# Fitting a nanobody to a DUF35 domain

How can a binder grip a surface that mixes exposed backbone, nonpolar patches and charges of both signs? This is the problem posed by our target, a DUF35 domain-containing protein from Alphaproteobacteria. The sequence used here may represent just one domain of it.

Target sequence: MIDIPRPPDNDINRPHWEAAAQGKLLVQRCASCGNTRFPAMSACPRCHSAESSWIECGGRGTIESFCIFHKAYWPGLKAAIPYTVLQVALPEGLSIITNLAGMSGHAPRIGATVEAVFEKVADDLVLVRFKELPEEDLAHEN

Starting nanobody: DVQLQESGGGLVQAGGSLRLSCAASGSTSSLDYRGWWRQAPGKEREFVARITRGGSTDLADSVKGRFTISIDSAENTLALQMNRLKPEDTAVYYCFALGKFEYWGQGTQVTVSS

Predicted starting complex, target first:
């Protein structure tokens, strides 16, 4: 189990964390202009509306970029190095930064399709990661 | 939910063999990958092998030709056959699975004496 910083109890992103525990990826959507975003903000960065809702994403995305870390920046990450951090573009109109699941230090292909996976990192905390799809599963999608 | 339990670890002399098993409680039909990682004392966690639902496998270069990963369909258990074991294979071996959620076992110790 990786020891990572925990969000506060009154975190504006609480709906995101609660949904992740249920295997759902929720992001914030501006009620006025439709801009999607994560992490949550009290006002829309595009139109400054304070009105928003939480929407469920389909959970698939495309790798835009990645970085492989060979250095632990937290003591709890020492057991997980090297690790890959992805920037994943979602069809809902935003990008999410999170870890690649399932392989240590793997360099994925830019443009590859990935799918959300939910990692329990503590009894009361589930984080969203992404996994590569097996190539046989991609063939079935066409 | 899925819970994973490793078995089959132990002490073996160099050149010997061990077979690890990973039993899953719960439904495994939604899992995309199952596999093995290992961690030696004072070292980083190391990928060992994975197998897809369709039977495709990936193994780390350090174990290719010596280790075989498989799923026993009769018991729905993941197995790792480890042959020609070397002292550098000494580690705690962890079963993992990826589906909608990421699952890990508690680990089983493998010790290879010279």

The site includes nonpolar Met103, Phe118 and Pro134, acidic Glu115, Glu119, Glu132, Glu136 and Asp137, and basic Lys131. The nanobody meets it with all three CDR loops and part of its framework. Residues are numbered sequentially along each chain, without an antibody numbering scheme.

Nothing here is measured: the structures and binding effects are all computational predictions. Each mutant is built on and compared with the parent sequence, meaning the best design up to that point. All replacements are in the binder.

## 1. F101I

The F101I mutant is a poorer predicted binder than the starting design. Binder Phe101, in CDR3, rests against target Gly23 and Phe118. Isoleucine is also hydrophobic, but its branched shape may be a poor substitute for a flat ring. The model cannot place this mutant reliably, so its contacts are unknown. The parent sequence stays.

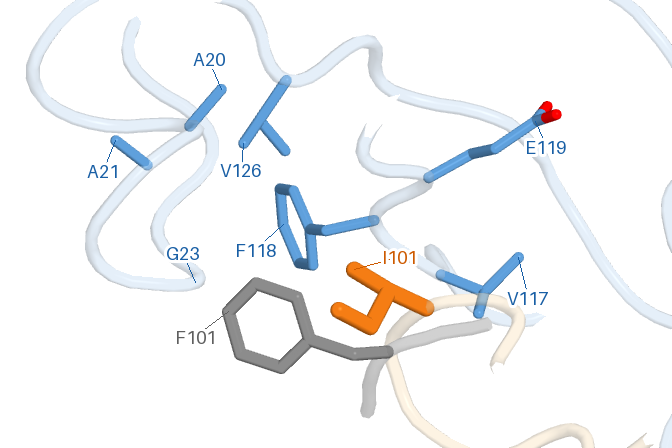
F101I laid onto the parent's pose near target Gly23 and Phe118, with the old side chain gray, the new one orange and target residues blue. Throughout, dashed lines are the polar contacts of just the one model drawn; the text counts only contacts that most of the models share.

## 2. Y33W and F101K

Together, Y33W and F101K rank far lower than the parent sequence. Binder Tyr33, in CDR1, hydrogen-bonds to the backbone of target Glu132 and lies against Pro134. Tryptophan brings a larger ring there, while lysine puts a charge where binder Phe101 makes nonpolar contacts. With no dependable pose and both positions changed, we cannot apportion the loss. Neither replacement is kept.

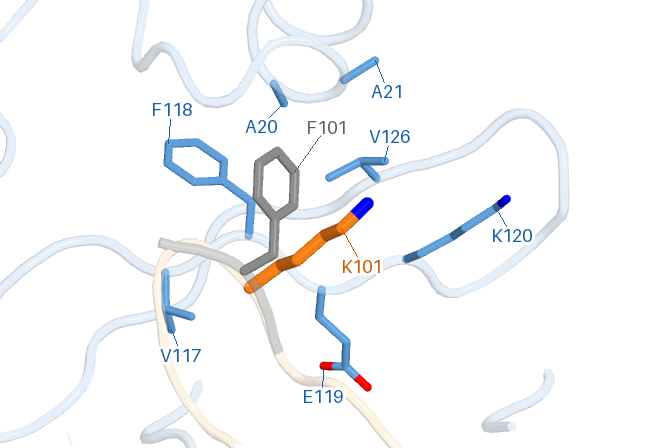
F101K laid onto the parent's pose near target Ala21, Val117 and Phe118.

## 3. T52S

T52S is predicted to be advantageous. In CDR2, binder Thr52 touches target Pro134 and hydrogen-bonds to Glu136. Serine keeps a hydroxyl but lacks the methyl group, and only grazes these residues. Binder Arg45 also loses its hydrogen bond to the backbone of target Ala79. These contacts do not explain the gain, although a smaller side chain might let its neighbours settle more easily. Ser52 joins the parent sequence.

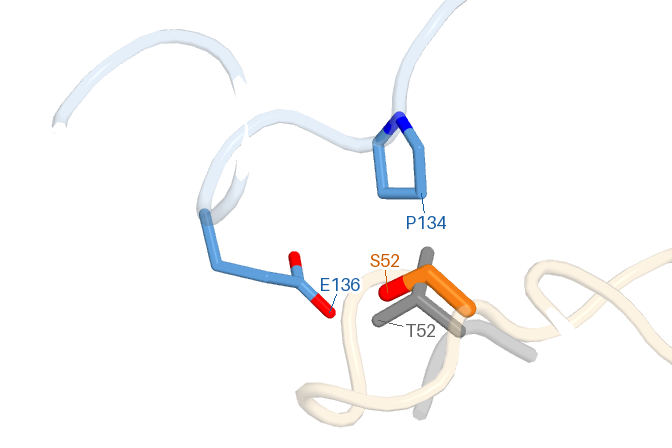
T52S beside target Pro134 and Glu136.

## 4. D32E

With D32E, the nanobody is expected to be a much weaker binder. Its CDR1 residue Asp32 forms a salt bridge with target Lys131 and touches Pro134, but sits near the like charges of Glu115 and Asp137. Glutamate keeps both the salt bridge and the acidic neighbours while losing the Pro134 contact. Binder Ser52 gains a hydrogen bond to target Glu136. A longer acid may fit this partly acidic patch badly, though the contact changes seem modest for so large a drop. Asp32 is retained.

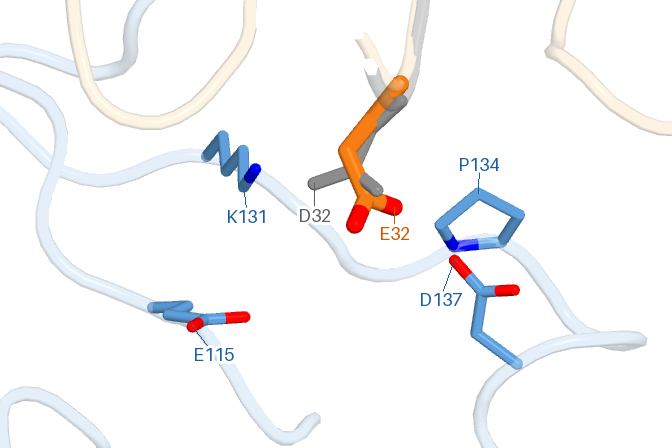
D32E among target Glu115, Lys131, Pro134 and Asp137.

## 5. Y33R

Y33R makes the nanobody far less likely to bind, by the model. Like tyrosine, arginine hydrogen-bonds to the backbone of target Glu132 and touches Pro134, but it brings a positive charge close to target Lys131. Binder Arg50 also loses a salt bridge with target Glu132, and binder Asp32 no longer nestles against Lys131.

Repulsion and the loss of the ring plausibly outweigh new framework contacts with target Ala79, Pro82 and Gly102. Notice that preserving a residue's contacts need not preserve its contribution. The parent sequence is unchanged.

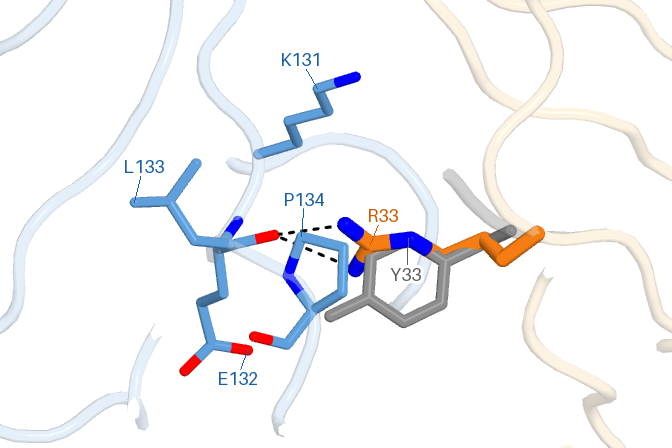
Y33R near target Lys131, Glu132 and Pro134.

## 6. Y33F and S52F

The mutant carrying Y33F and S52F is a far poorer predicted binder. The first replacement removes the tyrosine hydroxyl from a residue that bonds to the backbone of target Glu132. The second adds a bulky ring where serine sits lightly beside target Pro134 and Glu136. No trustworthy complex emerges, and this mutant alone cannot separate the effects. Both replacements are dropped.

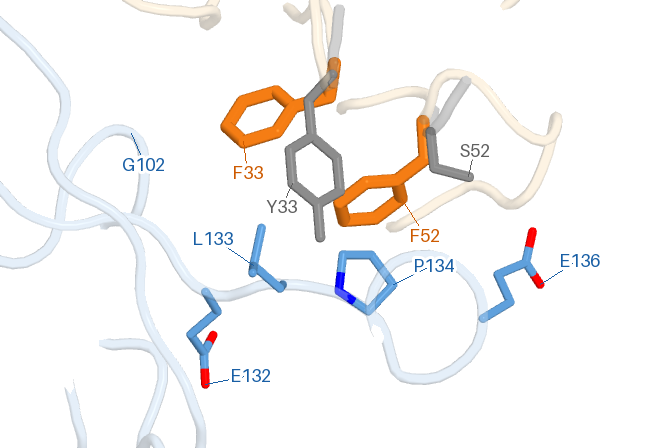
Y33F and S52F near target Glu132, Pro134 and Glu136.

## 7. F101Y

F101Y ranks lower than the parent sequence, in which binder Phe101 touches target Ala21, Gly23 and Phe118. Tyrosine keeps only the Phe118 contact, and neighbouring binder Glu102 loses its backbone hydrogen bond with that same target residue. The added hydroxyl may shift the ring and disturb the loop, suggesting that aromatic character alone is insufficient. Phe101 stays.

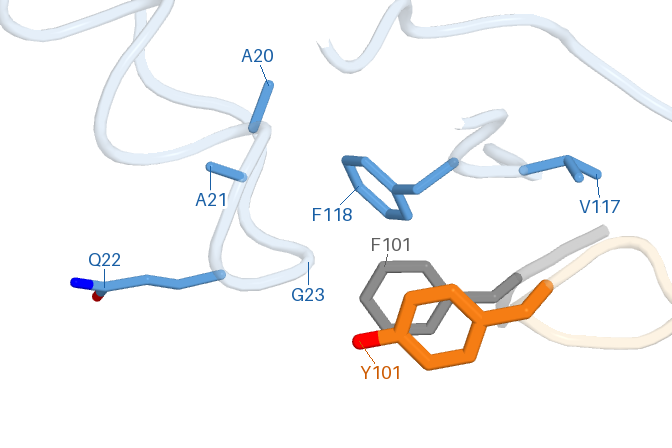
F101Y near target Ala21, Gly23 and Phe118.

## 8. L98Y

The model predicts L98Y to be severely damaging. Binder Leu98, in CDR3, fits against target Ala101, Gly102 and Lys131. Small residues and the hydrocarbon stem of a lysine can make a good seat for leucine, whereas a long, rigid tyrosine may not fit. The mutant's placement is too uncertain to confirm this, and it is discarded.

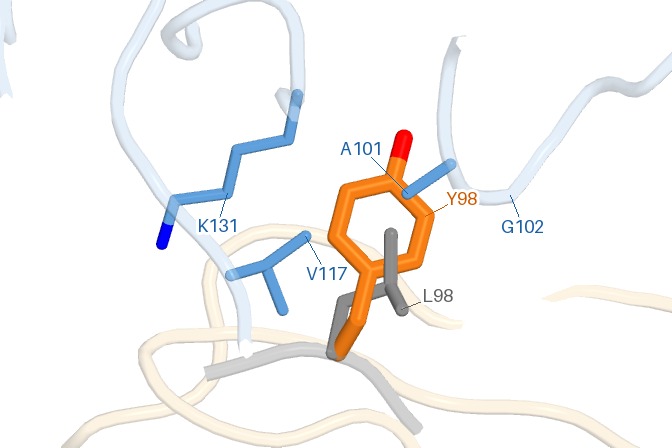
L98Y near target Ala101, Gly102 and Lys131.

## 9. Y33K

Y33K is expected to give a much weaker binder. It trades the ring lying against target Pro134 for a flexible, positively charged chain. Repulsion from target Lys131 is conceivable, as with arginine, but there is no reliable pose in which to check this or the bond to Glu132. The parent sequence keeps Tyr33.

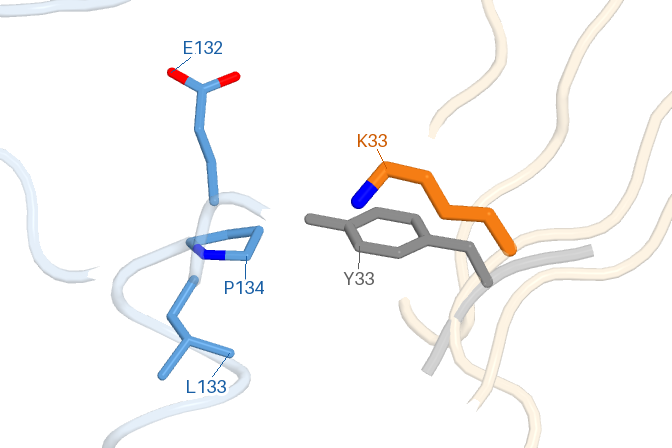
Y33K near target Glu132, Leu133 and Pro134.

## 10. Y33N

The Y33N mutant ranks far lower, and the model finds no convincing arrangement for it. Asparagine is neutral and can form hydrogen bonds, but may be too short to reach the backbone of target Glu132 while covering Pro134. Charge therefore cannot explain every loss here. Tyrosine's combination of ring, reach and polar tip is the likelier requirement, and it remains in place.

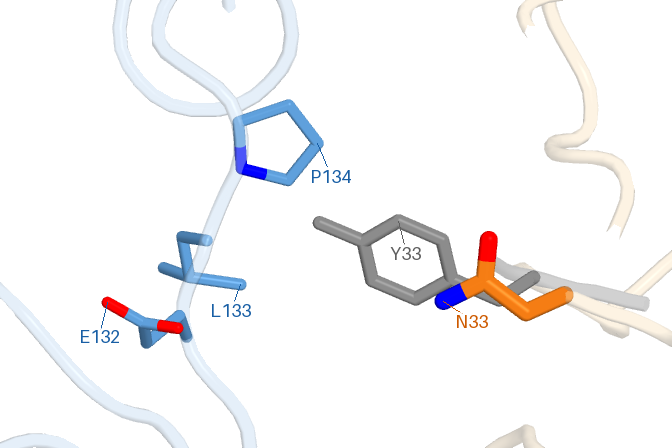
Y33N near target Glu132, Leu133 and Pro134.

## 11. F101I

Introduced into the parent sequence that carries Ser52, F101I is far less likely to bind, by the model. It removes the ring that meets target Ala21, Gly23 and Phe118, and again leaves the pose unresolved. The drop is larger than before, though the comparison is now with a better parent. Both results suggest that shape matters alongside hydrophobicity. Isoleucine is not adopted.

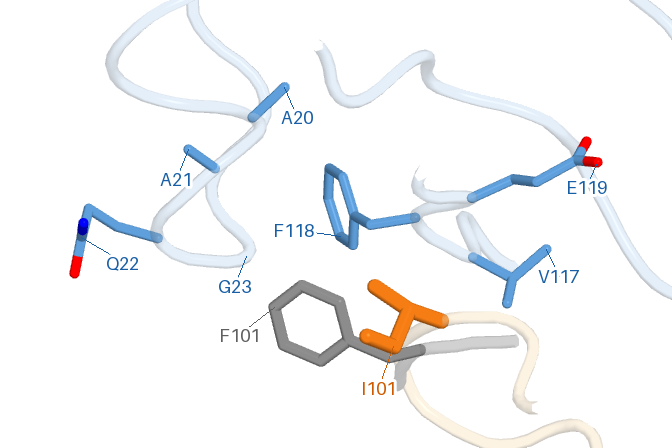
F101I laid onto the parent's pose near target Ala21, Gly23 and Phe118.

## 12. F96V

F96V yields a poorer predicted binder. At the base of CDR3, binder Phe96 contacts target Gly102, whereas the smaller valine touches Met103. Binder Leu98 also loses Gly102, while binder Trp37 gains contact and a backbone hydrogen bond with it, and binder Glu44 reaches target Pro82. This rearrangement apparently fails to make up for the missing ring, so the parent sequence stands.

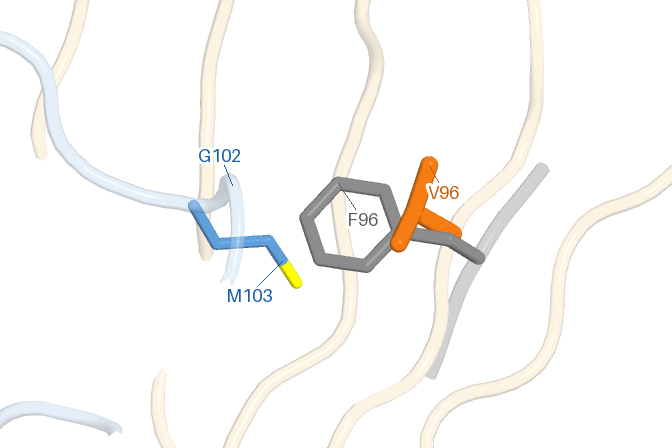
F96V beside target Gly102 and Met103.

## 13. S52F

On its own, S52F is predicted to be highly damaging. The mutant has no dependable pose, but a phenyl ring could crowd target Pro134 and cannot hydrogen-bond to Glu136. Serine's advantage over threonine also fits a preference for little bulk. S52F could thus account for the loss in mutant 6, leaving the effect of Y33F unknown. Ser52 stays.

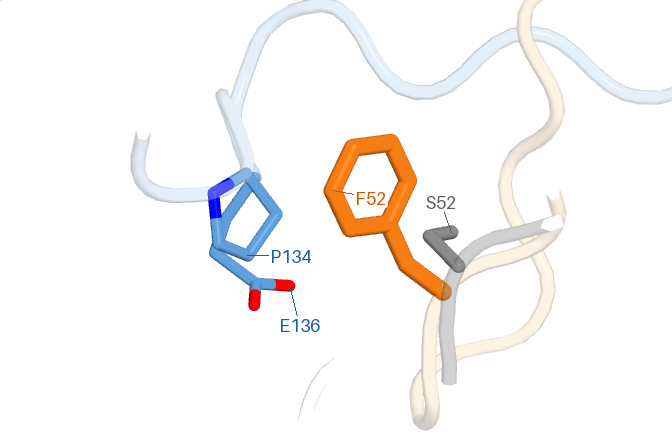
S52F near target Pro134 and Glu136.

## 14. E102S

E102S is a better predicted binder than the parent sequence. In CDR3, binder Glu102 pairs its backbone with that of target Phe118, but holds its negative charge near target Glu119. Serine preserves the backbone bond and the contact with Glu119 without that charge. Relief of repulsion is the probable benefit, and Ser102 is carried forward.

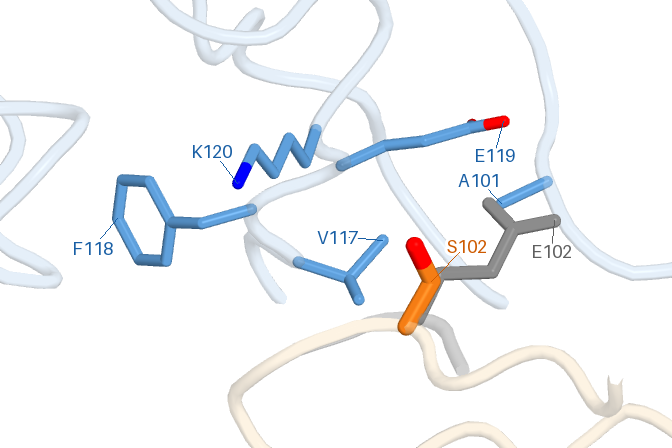
E102S beside target Phe118 and Glu119.

## 15. D32H and F96Y

Combining D32H with F96Y gives a mutant that ranks higher. Binder His32 gives up the salt bridge with target Lys131, but also removes a negative charge near Glu115 and Asp137, and lies against Lys131, Leu133, Pro134 and Asp137. Binder Tyr96 keeps the ring contact with target Gly102 and adds a hydrogen bond to the backbone of Met103.

Elsewhere, binder Glu44 gains a hydrogen bond to target His70 and contact with Pro82. Binder Arg50 and Asp58 lose touch with target Met103, and Arg50 loses its salt bridge with Glu132. Either replacement could plausibly help, but neither is tested alone. The pair is kept.

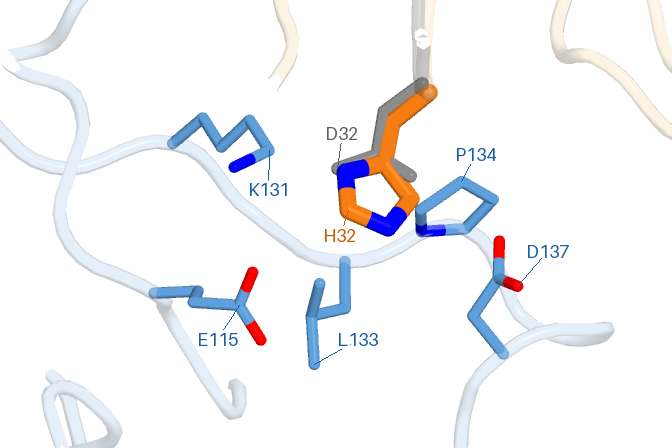
D32H among target Glu115, Lys131, Leu133, Pro134 and Asp137.

## The resulting design

The best design overall carries D32H, T52S, F96Y and E102S. It ranks far higher than the starting nanobody, and its interface is modelled with confidence.

Final sequence: DVQLQESGGGLVQAGGSLRLSCAASGSTSSLHYRGWWRQAPGKEREFVARISRGGSTDLADSVKGRFTISIDSAENTLALQMNRLKPEDTAVYYCYALGKFSYWGQGTQVTVSS

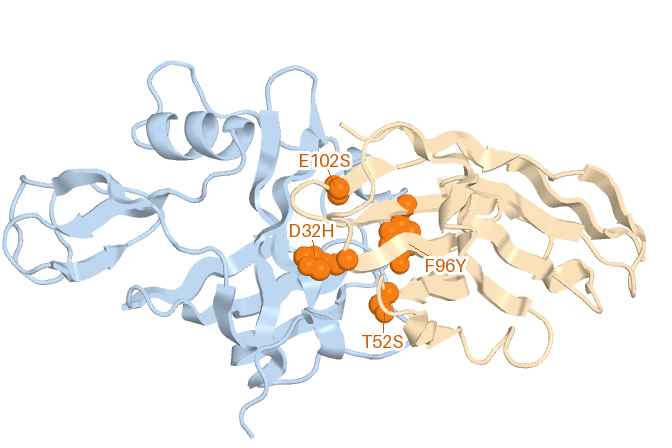
The whole final complex, with the target pale blue, the binder pale orange and the side chains that differ from the start shown as orange spheres.

## What this target wants from a binder

In CDR3, the predictions favor Leu98 against target Ala101, Gly102 and Lys131, and Phe101 against target Gly23 and Phe118. Binder residues 100 and 102 pair their backbones with Phe118. A small, neutral side chain suits position 102, where serine hydrogen-bonds to target Glu119 in the final model. A ring is preferred to valine at binder position 96, with tyrosine able to reach the backbone of target Met103.

Around target Pro134, the predictions favor Tyr33, which also bonds to the Glu132 backbone, and a small polar residue at binder position 52, which hydrogen-bonds to target Glu136 in the final model. His32 is supported only in combination with Tyr96. The salt bridge from binder Arg53 to target Asp137 and the framework contacts around target Ile81 and Met103 also persist, although no replacement tests them directly.

The predictions argue against bulky rings at binder positions 52 and 98, glutamate at 32 or 102, arginine, lysine or asparagine at 33, and isoleucine or tyrosine at 101. Overall, they favor closely fitted side chains that preserve backbone hydrogen bonds and keep like charges apart.